Shaping a nanobody against a TRAPP subunit 2-like protein

The target is trafficking protein particle complex subunit 2-like protein from Rhabditida, an order of nematodes, and the sequence here may be one domain of it. The site is a largely helical surface where aromatic and aliphatic side chains lie among acidic ones. The binder is a nanobody of 117 residues, numbered sequentially rather than by an antibody scheme. All structures and effects described here come from a structure prediction model, and real binding may differ.

Target sequence: MVISVAIITKESSPLYLNVSEKESSREFDIQMFIYCSLDIVDEKVFGANKTLELYLGPLISDQNFKSFGYVTSTNVKMIIVTEVGDISLKDQDIRSMFKRLHSAYCNSLSNPFYVPGQLIKSKVLDETVKEIFAT

Starting binder: QVQLQESGGGLVEAGGSLRLSCLGSGLISSFNYVGWFRQAPGKEREFVASIYFKRGITNYADSVKGRFTISRDNAKNTVYLQMSSLKPEDTAVYYCAGRRYGEPTVWGQGTQVTVSS

Co-folded model of the target and the binder:
Amino acid sequence: MVISVAIITKESSPLYLNVSEKESSREFDIQMFIYCSLDIVDEKVFGANKTLELYLGPLISDQNFKSFGYVTSTNVKMIIVTEVGDISLKDQDIRSMFKRLHSAYCNSLSNPFYVPGQLIKSKVLDETVKEIFAT
Amino acid sequence: QVQLQESGGGLVEAGGSLRLSCLGSGLISSFNYVGWFRQAPGKEREFVASIYFKRGITNYADSVKGRFTISRDNAKNTVYLQMSSLKPEDTAVYYCAGRRYGEPTVWGQGTQVTVSS
Repeated sequence: MVISVAIITKESSPLYLNVSEKESSREFDIQMFIYCSLDIVDEKVFGANKTLELYLGPLISDQNFKSFGYVTSTNVKMIIVTEVGDISLKDQDIRSMFKRLHSAYCNSLSNPFYVPGQLIKSKVLDETVKEIFAT
Repeated sequence: QVQLQESGGGLVEAGGSLRLSCLGSGLISSFNYVGWFRQAPGKEREFVASIYFKRGITNYADSVKGRFTISRDNAKNTVYLQMSSLKPEDTAVYYCAGRRYGEPTVWGQGTQVTVSS
């Protein structure tokens, strides 16, 4: 089950962070987990074994949470957090979720009133994330 | 195991300032992430500010942006929360928390901040 989605700038500032309503009691632990995951994103992007693929795969896991990463060509970082041990979510499902998330992110940037670097306020992004949480 | 201890709370007038300290019993830099949280009477504990040590990434709750600053001093083994322009709504017990990758969150005991109008 997907429990959180984050979009983070190349400078590591948050642009979007959503935690599933049923996980609200663990919201702070999930936020801390997301920030810890950023180190692995950087290792995969800037390490010796650079990849051409935007999807980074699994990042970290602990007793409760598992994270997956995705980086756009402009170095915007996307994190999906799942419950650990959810066998219903396959790697291809996570890849599909990132593709939808990336598309919704790009849609949000076409708003002429959006100020780059600010938190994203987008109905399309929120709806996409709600569908991801429902999967 | 590093333990965390908050200090610097107290009574302050609205518009005033306080600096909270979070001291580690061992190296606080051994945490990846240190944050401040608060809990007002009858309310749930809420996020205030965080710092990710390796990169110096900071994050703030909207309610404190521009008024509070989280910082660290590794030589003093301490994380600070500088609070300014304090409001009665900031009255709460403030908690320091630290986390290492793959380990549970470590919480401090809390320090009371009371902002009088």

At the start, the binder's framework residues F37 and F47 rest on target F28, and Y33 in CDR1 lies against target M32 and Y35. CDR2 covers the area around target Y35 and D39, while CDR3 reaches target D29, M32 and I60. Each round mutates the parent, meaning the best design so far, and is compared with it.

Carrying N59D, the design is predicted to be a weaker binder than the parent. N59 in CDR2 lies against target Y35 and hydrogen bonds to it. With aspartate there, the model finds no reliable placement for the binder. The shape hardly changes, so the likely cost is losing the amide's hydrogen bond donor or adding negative charge near an acidic surface. The parent stays.

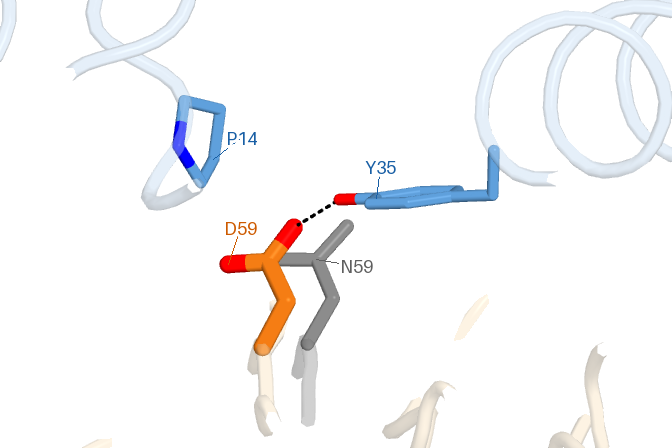
N59D near target P14 and Y35, with the old side chain in gray, the new one in orange and target residues in blue. The close-ups each come from a single predicted structure, whose polar contacts are dashed; the discussion ignores those that don't recur across predictions.

If the binder takes on P104E, its predicted engagement with the target is impaired. P104 in CDR3 makes no consistent contact, yet the mutant has no dependable binding arrangement. The contacts do not explain this, though proline may help hold the loop in shape. The mutation is dropped.

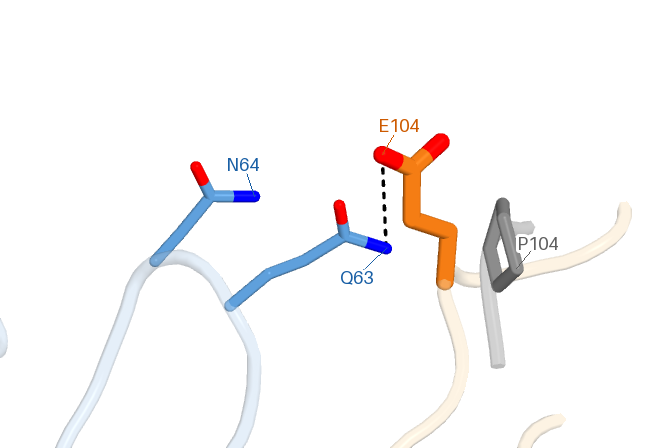
P104E with target Q63 and N64.

The predicted binding call for Y33V+N59Y is essentially no change. The small valine gives up target M32 and Y35 and touches C36 instead. The new tyrosine at 59 leaves target Y35, lies against S12 and L38, and hydrogen bonds to D42. The whole binder shifts, bringing its F37 onto target Q31 and M32, but also its E44 near the like-charged target E27. Binder R55 loses its salt bridges to target D39 and D42, along with an unfavorable approach to K77. Gains and losses appear to cancel, and the parent is retained.

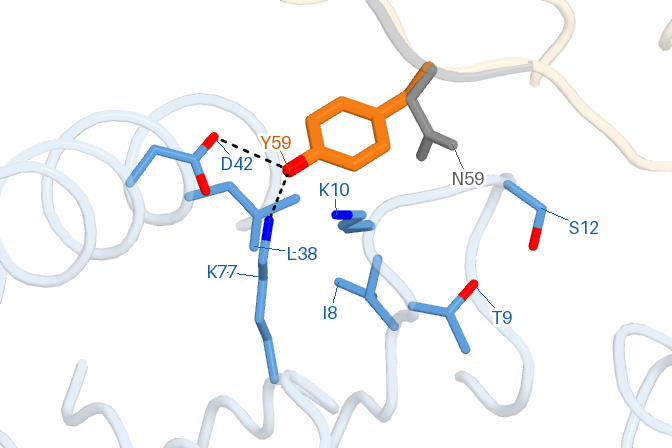
N59Y with target residues including S12, L38 and D42, the old binder laid onto the new pose.

Carrying I57L+G98S+R99T, the design is predicted to bind more weakly than the parent. I57 in CDR2 touches target S12, R99 in CDR3 lies on target M32, and G98 has no regular partner. The mutant cannot be placed with confidence. Threonine has neither the reach nor the charge of arginine, but no single mutation can be blamed, and none is kept.

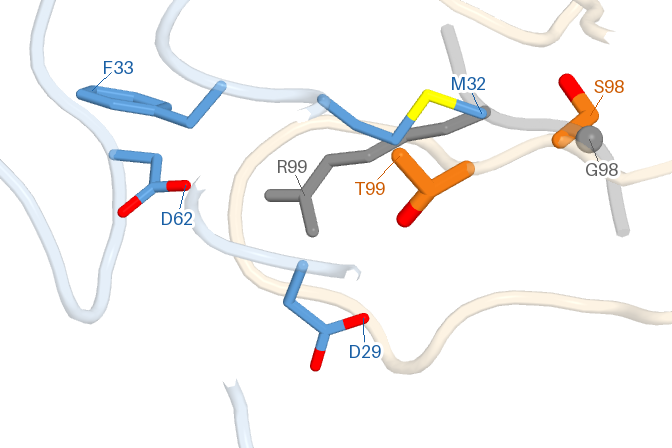
R99T and G98S with target D29, M32, F33 and D62.

If the binder takes on Y52P, its engagement is expected to suffer. Y52 in CDR2 spreads over target Y35, C36 and D39 and hydrogen bonds to D39. Proline offers neither a broad aromatic face nor a hydroxyl, and it may distort the backbone. No convincing complex emerges, so tyrosine stays.

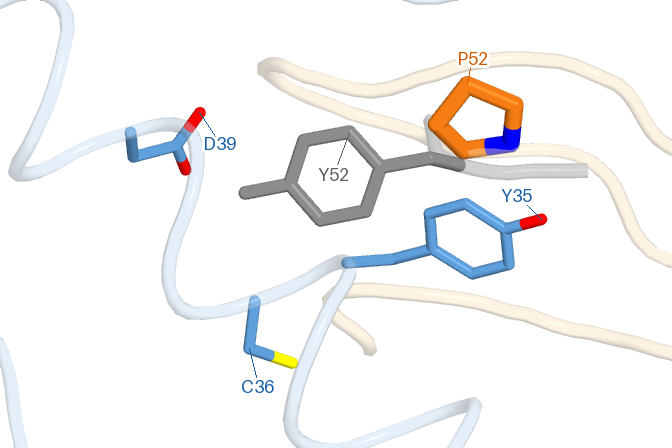
Y52P with target Y35, C36 and D39, the variant laid onto the earlier design's pose.

The computed binding call for I57H+Y101W is a loss. In the parent, I57 meets target S12 and Y101 in CDR3 meets target I60, whereas the mutant's position on the target is uncertain. Histidine is more polar than isoleucine and tryptophan is bulkier than tyrosine. Either could be the problem, and both are discarded.

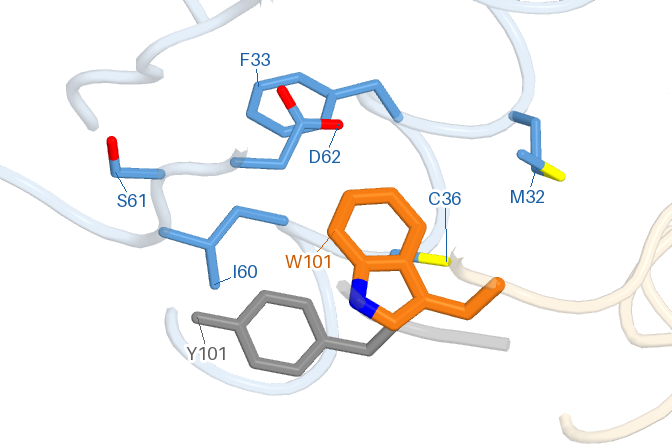
Y101W with target residues including M32, F33 and I60.

Carrying K54H+N59Y+T105Y, the binder is expected to hold the target less well than the parent. K54 in CDR2 lies against target D39, N59 hydrogen bonds to target Y35, and T105 in CDR3 hydrogen bonds to target D29. Three polar contacts are disturbed at once, and the model settles on no arrangement. N59Y was tolerated alongside Y33V, so it need not be the culprit. The parent is unchanged.

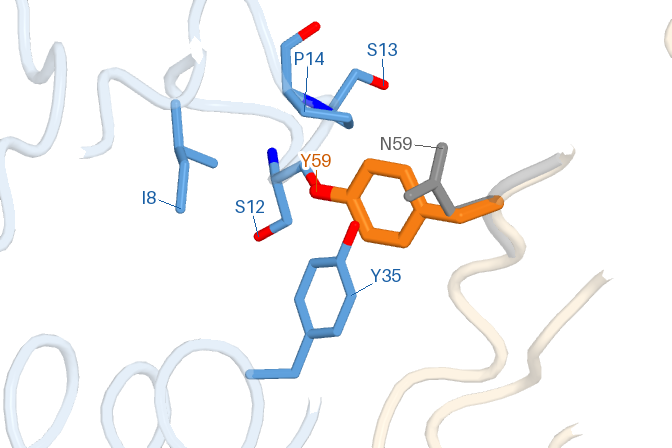
N59Y with target residues including S12, P14 and Y35, the variant laid onto the earlier design's pose.

If the binder takes on Y33L, its modelled engagement is enhanced. Leucine keeps the tyrosine's contacts with target M32 and Y35 and adds F28. Nearby, binder F47 picks up target E27 and Q31, and binder S50 hydrogen bonds to Q31, although N59 loses its hydrogen bond to target Y35. Leucine seems to suit this nonpolar patch, being more compact than tyrosine while reaching farther than valine. The Y33L design becomes the parent.

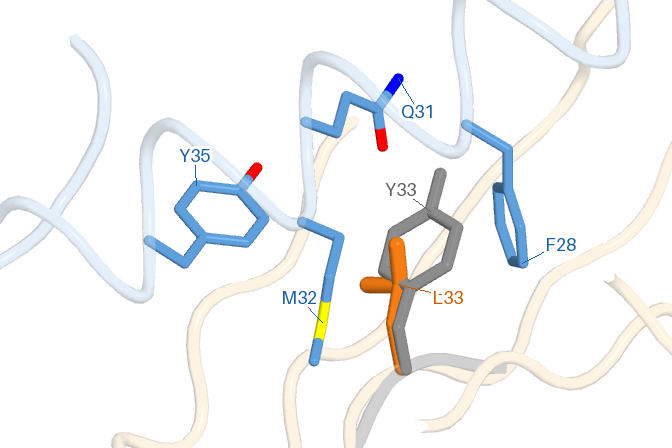
Y33L with target F28, Q31, M32 and Y35, the old binder laid onto the new pose.

The predicted binding call for G35R+Y101R is a large loss. G35 in CDR1 only grazes target F28, and Y101 now lies on target M32 and C36. With both replaced, the binder has no credible placement. Each mutation puts a charge against nonpolar side chains, which is usually costly, but their effects cannot be separated here. Neither goes forward.

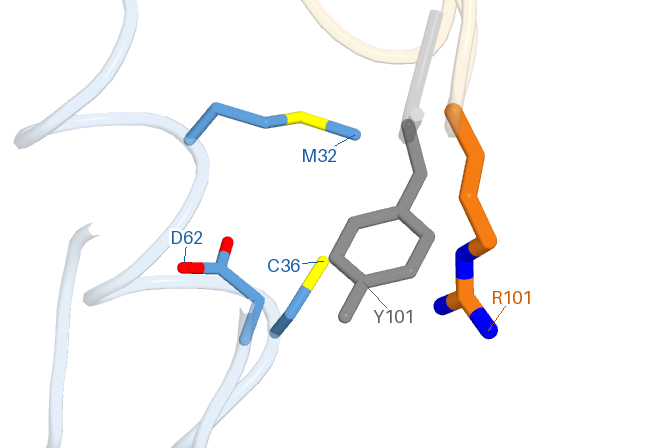
Y101R with target M32, C36 and D62, the variant laid onto the earlier design's pose.

Carrying V34N+R55H+R99W, the design is expected to be a much weaker binder than the parent. V34 in CDR1 just brushes target F28, but both arginines are well engaged. R55 in CDR2 contacts target S12 and L38 and forms salt bridges with D39 and D42. R99 lies on target F28 and M32 and pairs with D29. The mutant yields no trustworthy complex. Removing both positive charges is a plausible cause, though the polar asparagine could also unsettle the fold. The parent stands.

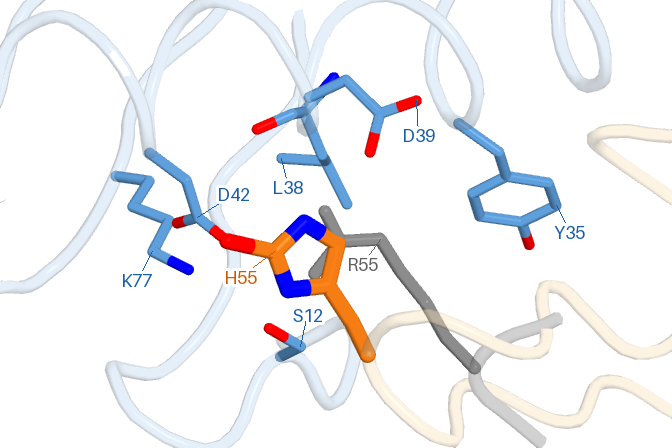
R55H with target residues including S12, L38, D39 and D42.

If the binder takes on R55T, its engagement is predicted to weaken. The short, neutral threonine keeps only a glancing touch on target S12, giving up L38 and both salt bridges. Elsewhere, binder K65 comes off target L119. Relieving the like-charge approach to target K77 evidently does not compensate. This single mutation suggests that position 55 benefits from length and positive charge, and arginine stays.

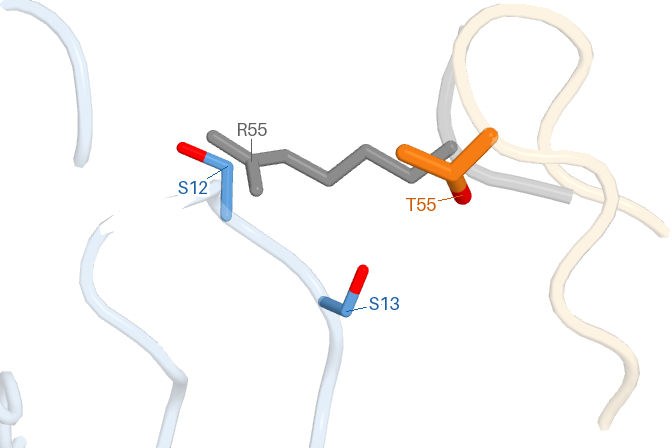
R55T with target S12 and S13, the old binder laid onto the new pose.

The computed binding call for R99K is a gain. Lysine preserves the contacts with target F28 and M32 and the salt bridge to D29, and it also lies directly against D29. Both residues offer a nonpolar stem with a positive tip, so the advantage may be a closer fit for lysine's slimmer end. R99K joins Y33L in the parent.

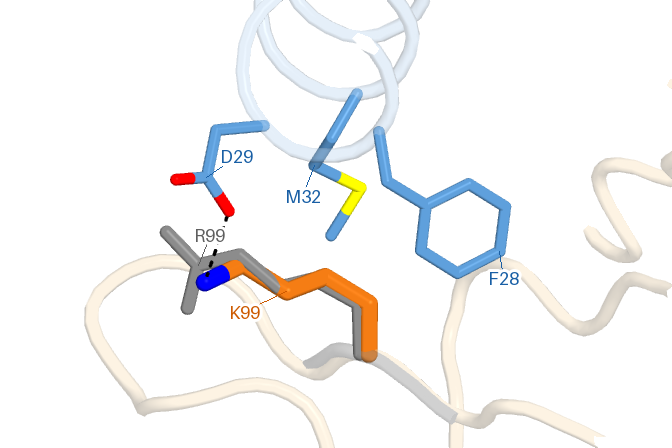
R99K with target F28, D29 and M32.

Carrying N32D+R55K, the binder is predicted to bind more strongly than the parent. Position 32 in CDR1 touches target M32 both before and after. Lysine at 55 loses the arginine's hydrogen bonds to target S12 and the L38 backbone, but still lies on L38 and pairs with D39 and D42. It also rests against D39 and no longer crowds target K77. Binder Y101 gains target F33. Keeping the attraction while shedding a repulsion may explain the result, although N32D could contribute. Both mutations are carried forward.

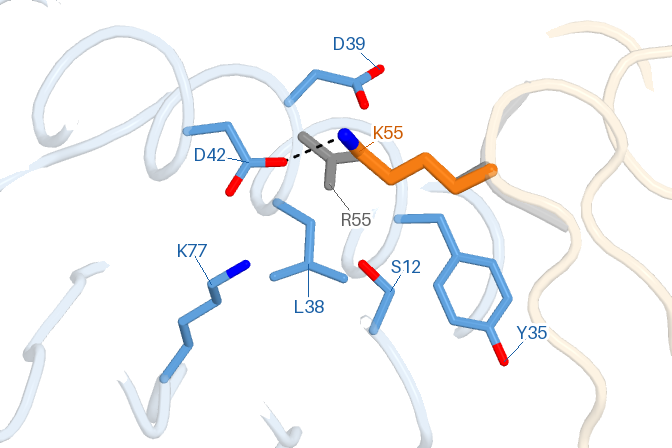
R55K with target residues including L38, D39, D42 and K77.

If the binder takes on D32W, its engagement is expected to be impaired. Tryptophan keeps target M32 and adds C36, but its neighbors lose ground. Binder L33 leaves target Q31, and binder Y52 loses both target M32 and its hydrogen bond to D39. The large ring appears to displace more useful contacts than it makes, so aspartate remains.

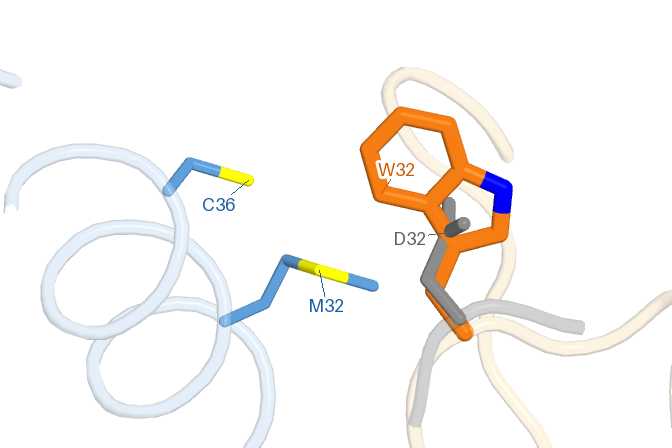
D32W with target M32 and C36.

The predicted binding call for Y52I is a heavy loss. Tyrosine spans target M32 and Y35 and hydrogen bonds to D39, whereas isoleucine reaches only Y35. Binder L33 also loses target Q31 and Y35, and binder K54 loses D39. New contacts from binder F47 to target F28 and from binder N59 to target Q31 do not make up for this. Taken with Y52P, the result suggests that a nonpolar side chain is not enough without tyrosine's reach or hydroxyl. The parent keeps Y52.

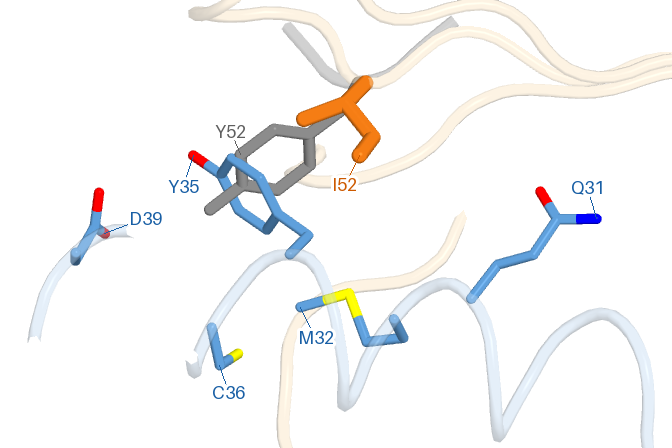
Y52I with target Q31, M32, Y35, C36 and D39.

Carrying G35L+F53L+G56N, the design is expected to be a stronger binder than the parent. Leucine at 35 sits against target F28, which glycine hardly reached. Positions 53 and 56 in CDR2 have no lasting contact before or after. The binder shifts, so that its framework D62 forms a salt bridge with target K121 and its Y101 meets target D29. Meanwhile its L33 leaves target Q31 and Y35, and its F47 leaves target E27. Filling the space beside F28 is an appealing explanation, but the other mutations may reshape CDR2, so credit belongs to the set. All three enter the parent.

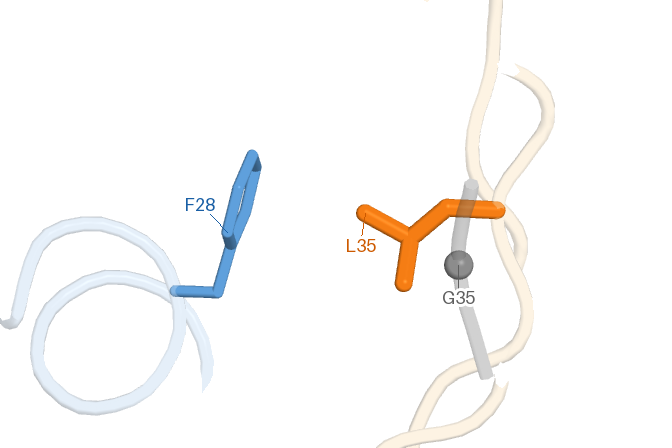
G35L with target F28.

If the binder takes on Y101R, its predicted engagement is severely impaired. Y101 now nestles among target D29, M32, F33 and F65 and hydrogen bonds to target D62. Arginine forms a salt bridge with that same aspartate but loses all the other contacts. One charge pair seems a poor exchange for a well-seated ring, and this mutation may also account for some of the loss with G35R+Y101R. Tyrosine is retained.

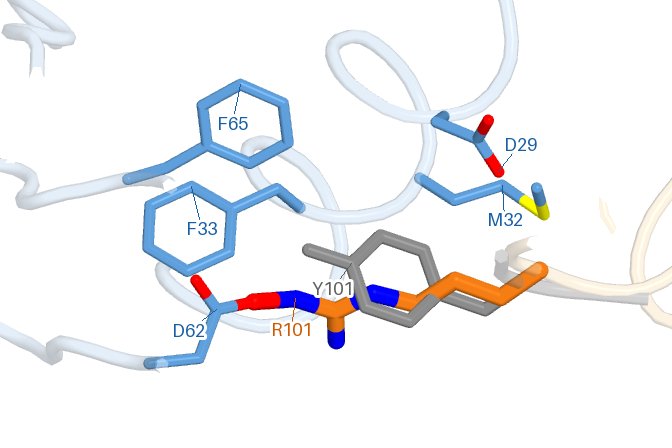
Y101R with target D29, M32, F33, D62 and F65.

The computed binding call for K55Y+P104E is a loss. Tyrosine lies against target D39 and hydrogen bonds to it, but lysine's salt bridge is gone. Position 104 stays out of regular contact. Losing the charge fits the R55T result, yet P104E was unfavorable alone on the starting design, so either may be responsible. Neither is adopted.

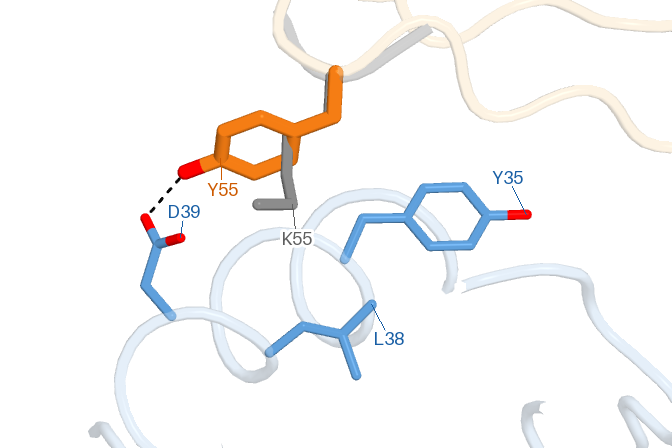
K55Y with target Y35, L38 and D39.

The best design overall carries N32D+Y33L+G35L+F53L+R55K+G56N+R99K. It is predicted to bind far better than the starting nanobody, and its interface is modelled with confidence.

Final binder: QVQLQESGGGLVEAGGSLRLSCLGSGLISSFDLVLWFRQAPGKEREFVASIYLKKNITNYADSVKGRFTISRDNAKNTVYLQMSSLKPEDTAVYYCAGKRYGEPTVWGQGTQVTVSS

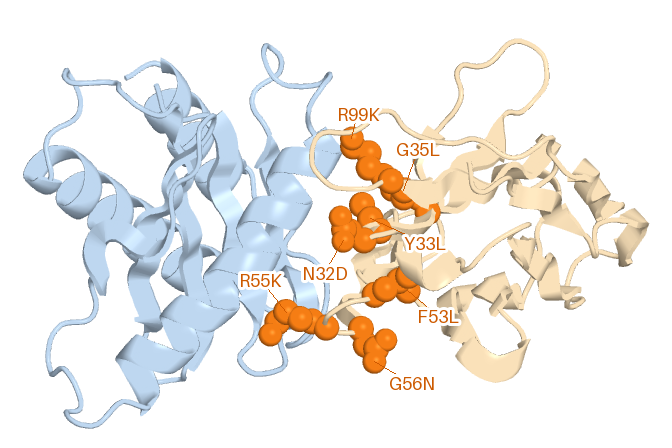
The whole final complex, with the target in pale blue, the binder in pale orange and side chains that differ from the start as orange spheres.

For this target, the predictions favor a nonpolar center with well-placed charges around it. Target F28 is surrounded by binder L33, L35, F37, F47 and the stem of K99, and target M32 by binder D32, L33, Y52, K99 and Y101. Leucine suits position 33 and is present in the favored set at 35. Tyrosine is preferred at 52, across target M32 and Y35, and at 101, where its ring meets target F33 and F65 and it hydrogen bonds to target D62. Long positive side chains are favored at 99, facing target D29, and at 55, facing target D39, with the evidence for lysine over arginine clearest at 99. At the edges, binder I57 and N59 rest on target P14, and binder D62 pairs with target K121.

The predictions argue against replacing Y52 with proline or isoleucine, trading the ring at 101 for a charge, removing the positive charge at 55, and crowding position 32 with tryptophan. They also disfavor aspartate at 59 and glutamate at 104. A new contact tends to help here only when it does not cost more useful ones nearby.